A cysteine on one strand of the target lies at the heart of this binding site, with a phenylalanine and a tryptophan nearby. The target belongs to the protein-disulfide reductase DsbD family and comes from Flavobacteriaceae; the binder is a 64-residue minibinder. All structures and outcomes described here are computed predictions, not experimental measurements.

Target sequence: MKYIIVSIFTLLSLQVNSQLLDPADWEFSSVTAKVGETQEIKLQVILDDSWYIYSNDQDTDLGPRPTEVIFERHSSYELLGELRPIKVKEKYDDIWEGNIRYIDESGGGFVQKIKILQDNPVIRGTIVYSACSMVTGQCVFPEEEFKIKVLNP

Starting binder: SPRSYEVAFPIEVDGDKIFQVSFREDPDGEVELAWVKPPPNATDAEREEAIARARAEFEELLAQ

Backbone model:
Amino acid sequence: MKYIIVSIFTLLSLQVNSQLLDPADWEFSSVTAKVGETQEIKLQVILDDSWYIYSNDQDTDLGPRPTEVIFERHSSYELLGELRPIKVKEKYDDIWEGNIRYIDESGGGFVQKIKILQDNPVIRGTIVYSACSMVTGQCVFPEEEFKIKVLNP
Amino acid sequence: SPRSYEVAFPIEVDGDKIFQVSFREDPDGEVELAWVKPPPNATDAEREEAIARARAEFEELLAQ
Repeated sequence: MKYIIVSIFTLLSLQVNSQLLDPADWEFSSVTAKVGETQEIKLQVILDDSWYIYSNDQDTDLGPRPTEVIFERHSSYELLGELRPIKVKEKYDDIWEGNIRYIDESGGGFVQKIKILQDNPVIRGTIVYSACSMVTGQCVFPEEEFKIKVLNP
Repeated sequence: SPRSYEVAFPIEVDGDKIFQVSFREDPDGEVELAWVKPPPNATDAEREEAIARARAEFEELLAQ
């Protein structure tokens, strides 16, 4: 008689959360507009305490690169004018030896004016930005993809 | 939020000399120097010290 003991090894994979610094989340709200209307879209940032990002209008010679929003081109909508920052603060930064323009945990983000050219467009893009800690001075360089649906009234 | 594999560190050397030093993890998991922004009048020895200290901080973050 052969006794075969089949040991079932359940490998519990240790899900180590390999989180480097992840200080920012974003909110993208749907907007309502019909064809031919102009509407503003908002890209709102949510930052951990004592973290900040650079405004899109920050001087490129000071500090890490400013926030850039790269919109996918599409025939269903048209970008009008430039991206505008909201709740931007300004301070002198000793490391960069100049005034920086930034958005912190008190809230803010960016707005982009659009013209709707087709029904129900989906506005896609990527936010490329730098986030820095006021406590440690450490910076990270994340990217955030977004989709914003434009709904019929 | 997307994860970042690059981190920049402020490193103060010999009083007021503040370096910005950035490290990244490449696709093979190797730690690489990405860039250095030295302060004015930085010496090579000060630069090497700043790089070594930033590397140690980066490796400590990866070990978390």

The binder's first strand runs along target residues Gly137 to Phe141, pairing backbone to backbone with Cys139. Its second and third strands reach the target's Ile95–Trp96 loop, while its first strand and helix meet the loop bearing Leu20 and Leu21. Each trial is compared with the reference, the best design so far.

## Trial 1: Ser4, Phe9 and Trp35

With p.Ser4Leu + p.Phe9Ser + p.Trp35Tyr, the binder is predicted to bind far less readily. In the reference, Ser4 hydrogen-bonds to the backbone of target Phe141, Trp35 grazes that residue, and Phe9 rests against target Gln138. The variant has no reliable pose, and the three mutations cannot be judged separately.

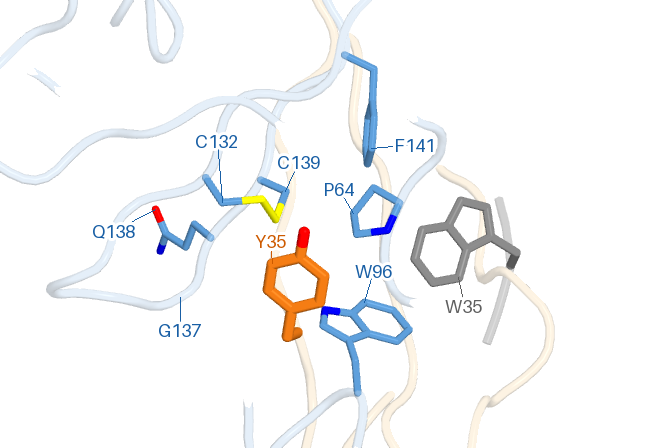
p.Trp35Tyr laid onto the reference pose near target Trp96, Cys139 and Phe141, with the old side chain gray, the new one orange and target residues blue. In every panel, a dashed line is a polar contact in that particular model; some don't hold up in repeat predictions, and the text doesn't count them.

## Trial 2: Glu12

The p.Glu12Val variant roughly keeps its predicted affinity. The pose shifts, but neither side chain at this first-strand position makes lasting contact with the target. The starting design remains the reference.

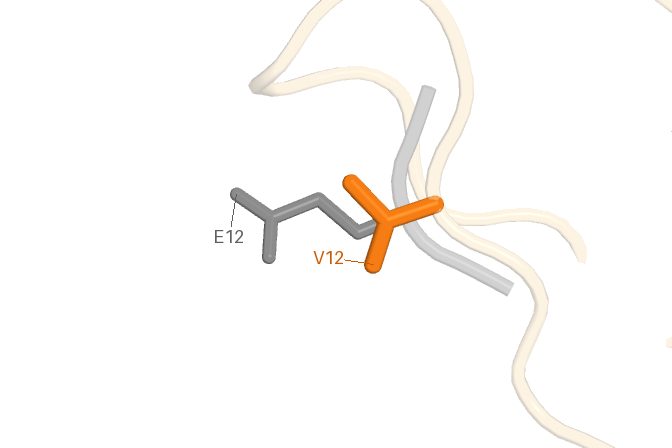
p.Glu12Val, with no target residue close enough to be drawn.

## Trial 3: Leu61

Carrying p.Leu61His, the binder improves in predicted binding and becomes the reference. From the helix, Leu61 only brushes target Leu20, Leu21 and Gln138, whereas histidine settles against Leu21. Its flat ring may fit that leucine better, although the pose also shifts and binder Leu62 stops packing against target Leu20.

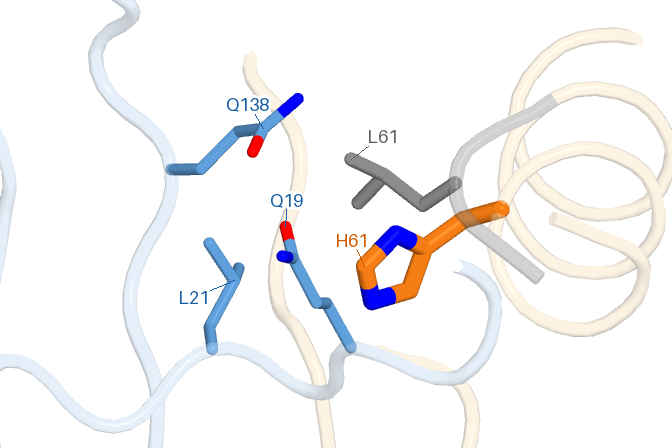
p.Leu61His with target Gln19, Leu21 and Gln138.

## Trial 4: Lys17

The mutation p.Lys17Arg leaves predicted affinity essentially as it is and is not retained. It exchanges one positive side chain for another on the second strand, and neither engages the target steadily.

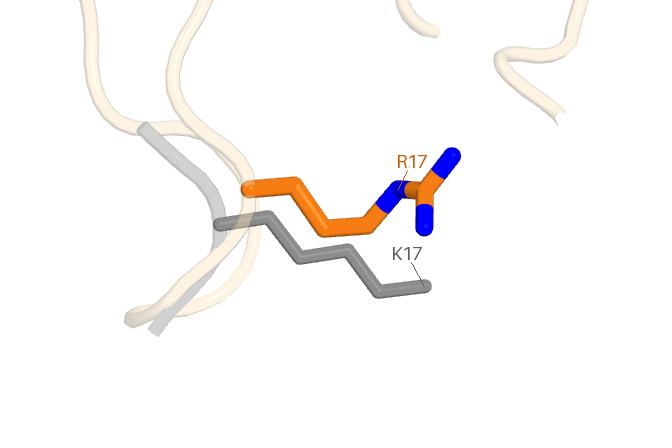
p.Lys17Arg, with no target residue within drawing range.

## Trial 5: Phe9

The target is predicted to associate far less readily with the p.Phe9Lys variant than with the reference. Phenylalanine lies against target Gln138; with lysine, no dependable pose emerges. A flexible, charged chain probably cannot replace the broad ring, which may also help hold the binder's own fold together.

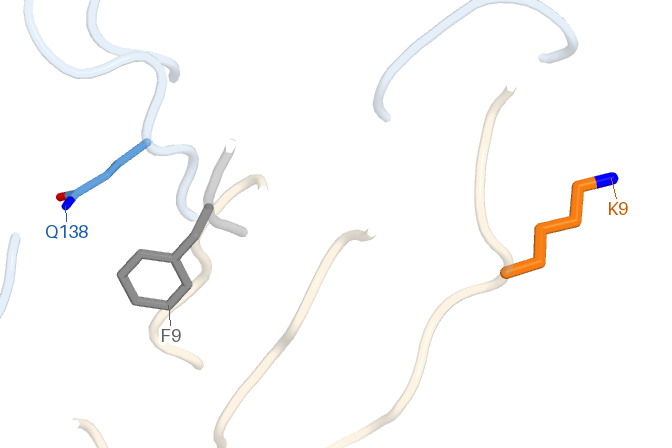
p.Phe9Lys laid onto the reference pose beside target Gln138.

## Trial 6: Glu25, Glu30 and Pro39

With p.Glu25Arg + p.Glu30Thr + p.Pro39Ala, the binder is predicted to bind more readily, and all three are carried forward. None of the original residues holds a steady target contact, and among the replacements only Arg25 reaches the target, skimming Leu20. Elsewhere, binder Gln20 gains a hydrogen bond to the backbone of target Gly137. That bond or the reduced negative charge may help, but no single mutation can be credited.

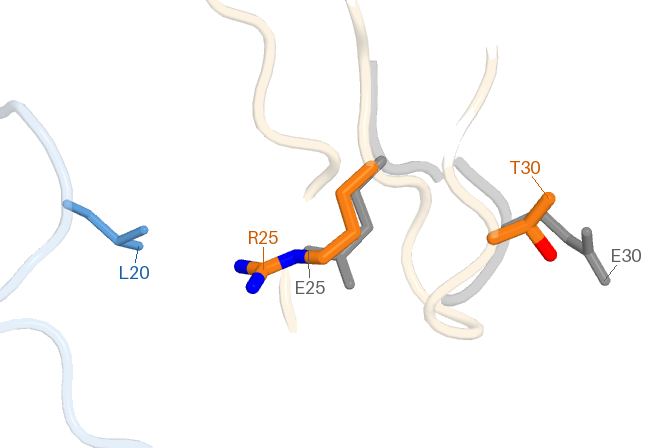
p.Glu25Arg and p.Glu30Thr, with target Leu20.

## Trial 7: Gln20

The p.Gln20Met variant gains predicted affinity and becomes the reference. On the binder's second strand, glutamine packs against target Trp96 and hydrogen-bonds to the Gly137 backbone. Methionine trades these contacts for packing against target Ile95, which binder Ile18 now also meets. Nonpolar cover for this isoleucine appears to be worth more than the lost bond.

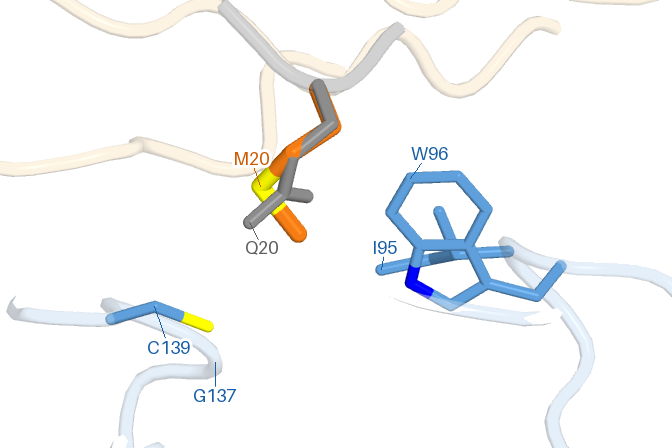
p.Gln20Met with target Ile95, Trp96, Gly137 and Cys139.

## Trial 8: Glu6

Carrying p.Glu6Tyr, the binder is impaired in predicted binding relative to the reference. Both side chains lie against target Phe141, and binder Met20 even adds contact with target Trp96. The contacts do not explain the loss, but placing one aromatic ring beside another is no guarantee of improvement.

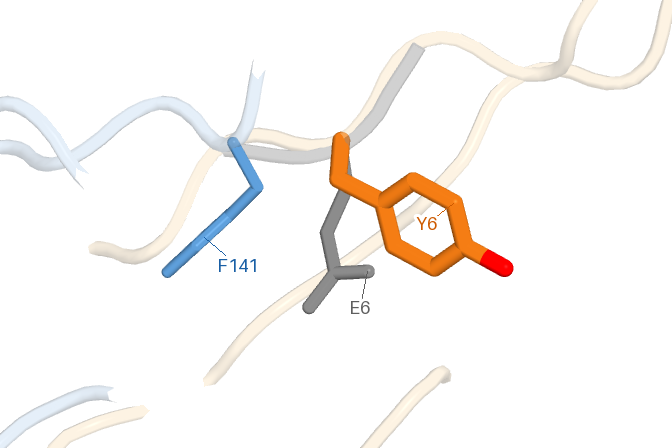
p.Glu6Tyr beside target Phe141.

## Trial 9: Gln64

The mutation p.Gln64Ser leaves predicted affinity about the same and is set aside. The binder's terminal glutamine lightly touches target Val16 through Gln19, and serine does likewise except at Val16. Such glancing contacts seem to matter little.

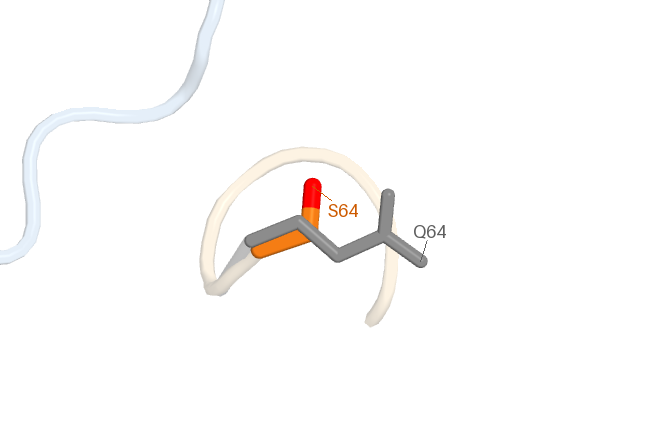
p.Gln64Ser, with no target residue near enough to be shown.

## Trial 10: Pro40

The target is predicted to associate about as readily with the p.Pro40Lys variant as with the reference, which stands. Proline, in a binder loop, scarcely reaches target Glu97, while lysine packs against it and forms a salt bridge. Competition from water may leave this charge pair little net value.

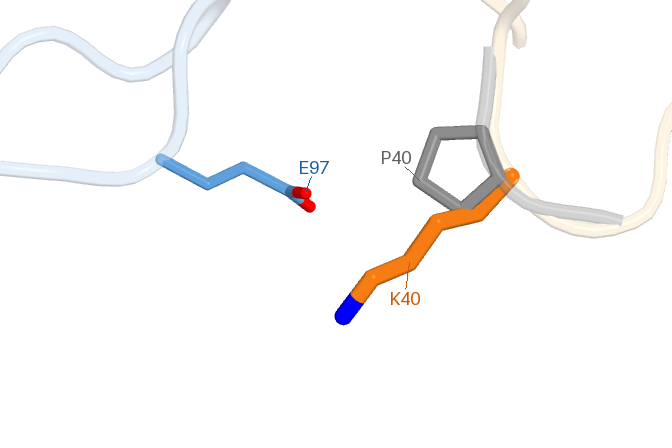
p.Pro40Lys beside target Glu97.

## Trial 11: Ala8

With p.Ala8Tyr, the binder is predicted to bind far less readily. Ala8 makes the backbone hydrogen bond with target Cys139 and packs against target Phe141; the variant has no reliable pose. Where the strands pair so closely, there is probably room for a methyl group but not for a phenol ring.

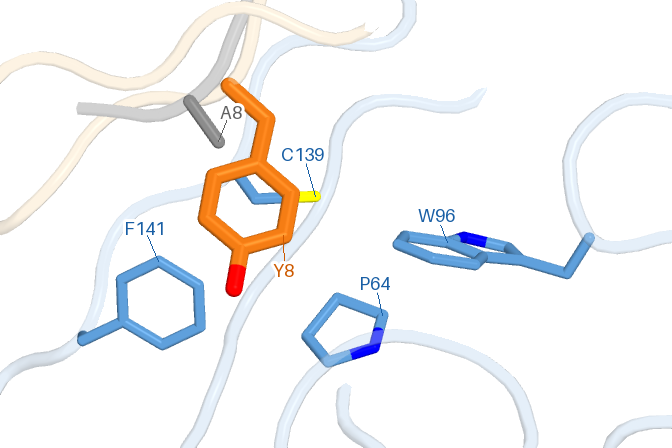
p.Ala8Tyr among target Pro64, Trp96, Cys139 and Phe141.

## Trial 12: Glu6, Lys37 and Leu62

The p.Glu6Asp + p.Lys37Ser + p.Leu62Val variant suffers a large loss of predicted affinity. Asp6 still lies against target Phe141. Ser37 keeps contact with target Trp96 but lacks the hydrogen bond from Lys37 to the Ile95 backbone. Val62 loses the backbone hydrogen bond from Leu62 to target Ser18 and only skims Ser18 and Leu20. The missing bonds plausibly outweigh a new contact between binder Met20 and target Trp96, though no mutation is isolated.

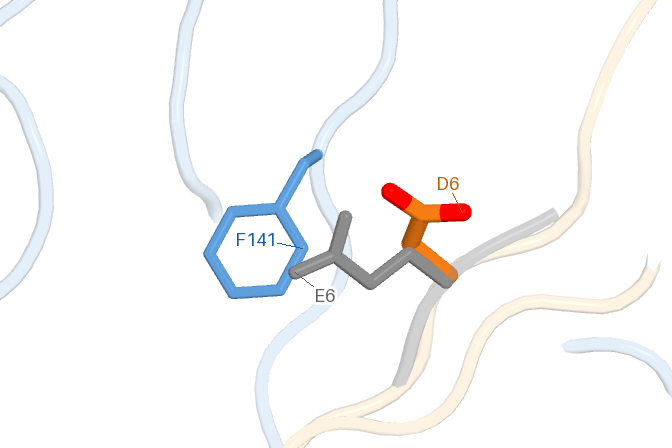
p.Glu6Asp beside target Phe141.

## Trial 13: Arg3

Carrying p.Arg3Asp, the binder is essentially unchanged in predicted binding, and the reference stands. Arg3, in the binder's opening loop, forms a salt bridge with target Glu145, whereas aspartate makes no lasting contact. Tolerance of a charge reversal suggests that the bridge contributes little.

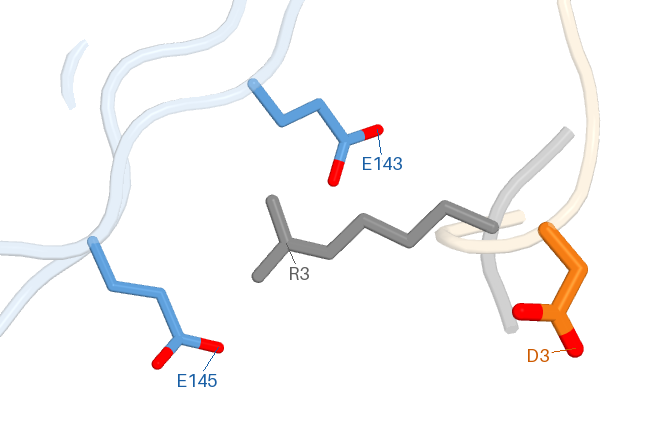
p.Arg3Asp near target Glu143 and Glu145.

## Trial 14: Tyr5, Phe9 and Pro40

The combination p.Tyr5Ala + p.Phe9Gln + p.Pro40Glu greatly weakens predicted affinity. Ala5 loses both the tyrosine's packing against target Leu20 and its hydrogen bond to the Leu21 backbone. Gln9 only grazes target Gln138, and Glu40 brings a like charge close to target Glu97. Binder Ile18 and Trp35 also lose their packing against target Ile95 and Phe141, respectively, although Met20 gains contact with Trp96. Any of the three mutations could contribute.

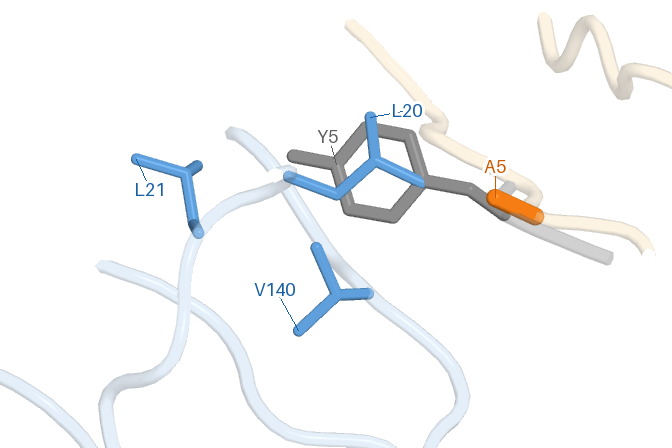
p.Tyr5Ala with target Leu20, Leu21 and Val140.

## Trial 15: Ala8, Ile18 and Ala63

The target is predicted to associate far less readily with the p.Ala8Arg + p.Ile18Asp + p.Ala63Arg variant, for which no dependable pose is found. Charges replace the alanine paired with target Cys139, the isoleucine against target Ile95 and an alanine that brushes target Val16. Crowding at position 8 would agree with the tyrosine result, but the other mutations may share responsibility.

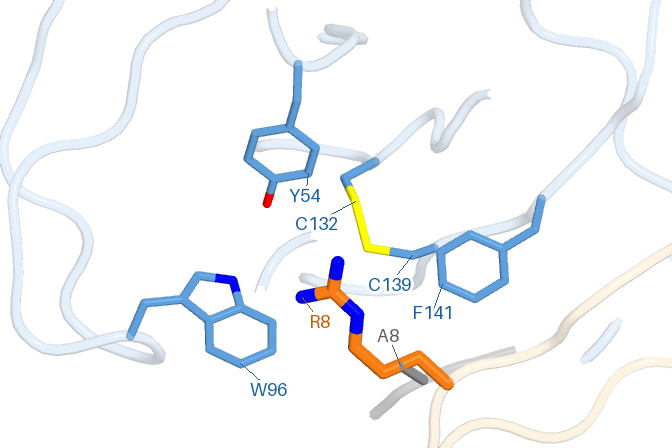
p.Ala8Arg among target Tyr54, Trp96, Cys132, Cys139 and Phe141.

## Trial 16: Tyr5

With p.Tyr5Arg, the binder is predicted to bind less readily. Arginine retains neither the packing against target Leu20 nor the hydrogen bond to the Leu21 backbone, and new contact between binder Val7 and target Val140 does not compensate. Tyrosine seems suited here because it combines a nonpolar ring with a hydrogen-bonding tip.

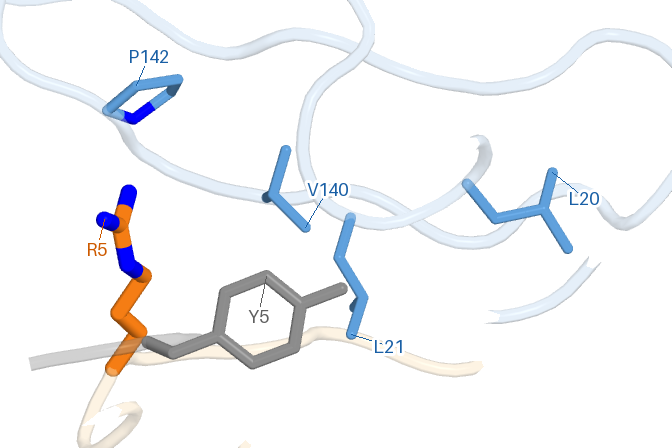
p.Tyr5Arg with target Leu20, Leu21, Val140 and Pro142.

## Trial 17: Arg3

The p.Arg3Pro variant roughly keeps its predicted affinity and is not adopted. Like aspartate, proline gives up the salt bridge with target Glu145 and makes no steady contact, again suggesting that the bridge is dispensable.

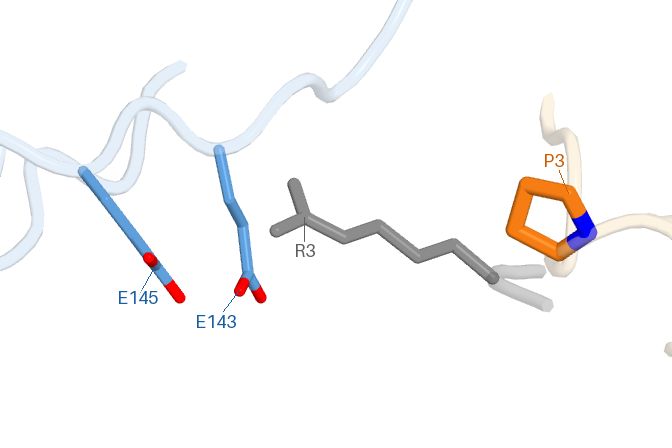
p.Arg3Pro near target Glu143 and Glu145.

## Trial 18: Ile18

Carrying p.Ile18Tyr, the binder is about equal to the reference in predicted binding and does not replace it. Tyrosine only skims target Ile95, where isoleucine packs against it, but binder Met20 gains contact with target Trp96. The two changes may offset each other.

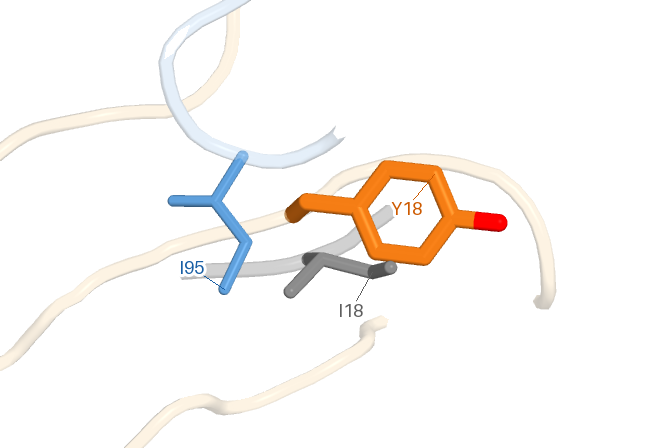
p.Ile18Tyr beside target Ile95.

## Trial 19: Ile18

The mutation p.Ile18Val leaves predicted affinity much as it is and is not retained. Valine, also branched and nonpolar, preserves the packing against target Ile95, so isoleucine's extra carbon appears unnecessary.

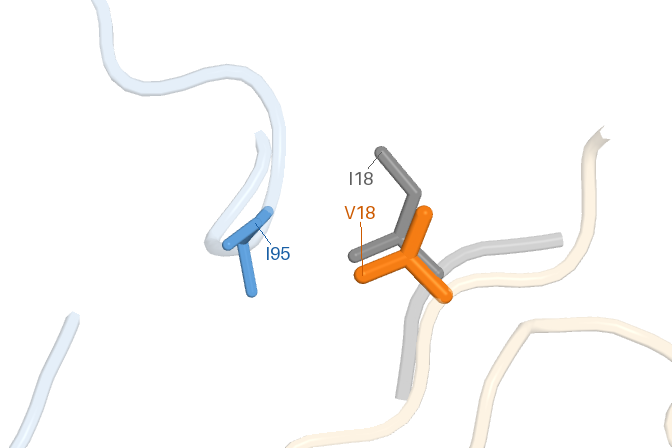
p.Ile18Val beside target Ile95.

## What the target asks of a binder

The best design is that of trial 7, carrying p.Gln20Met + p.Glu25Arg + p.Glu30Thr + p.Pro39Ala + p.Leu61His. It is predicted to bind far better than the starting design, through a confidently modelled interface.

Final binder: SPRSYEVAFPIEVDGDKIFMVSFRRDPDGTVELAWVKPAPNATDAEREEAIARARAEFEEHLAQ

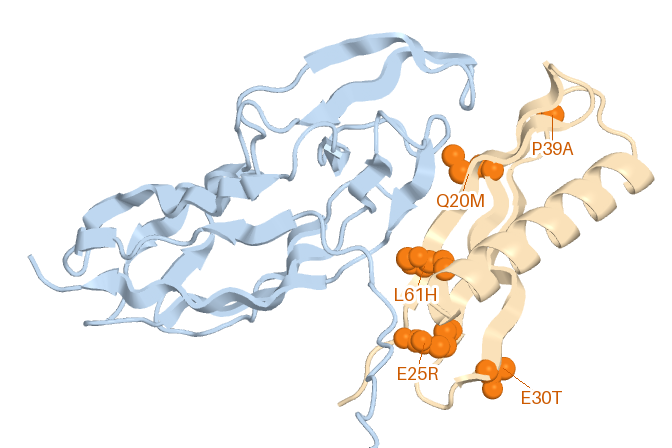
The whole final complex, with the target pale blue, the binder pale orange and side chains that differ from the start as orange spheres.

The predictions favor a binder strand paired closely with target Cys139. Along it, they favor a small residue at position 8, phenylalanine at 9 against target Gln138, tyrosine at 5 against target Leu20 and Leu21, and glutamate over tyrosine at 6. Beside target Ile95, they favor methionine at binder position 20 and accept isoleucine, valine or tyrosine at 18. In the helix, histidine at 61 is preferred to leucine against target Leu21. Binder Trp35, Lys37 and Leu62 also hold interface contacts and seem worth keeping, though they are mutated only in combination, as are the retained Arg25, Thr30 and Ala39.

The predictions argue against bulk at position 8 and against giving up the aromatic rings at 5 and 9. They offer little reward for salt bridges to target Glu97 or Glu145, favoring instead close packing and hydrogen bonds to the target's backbone around the paired strands.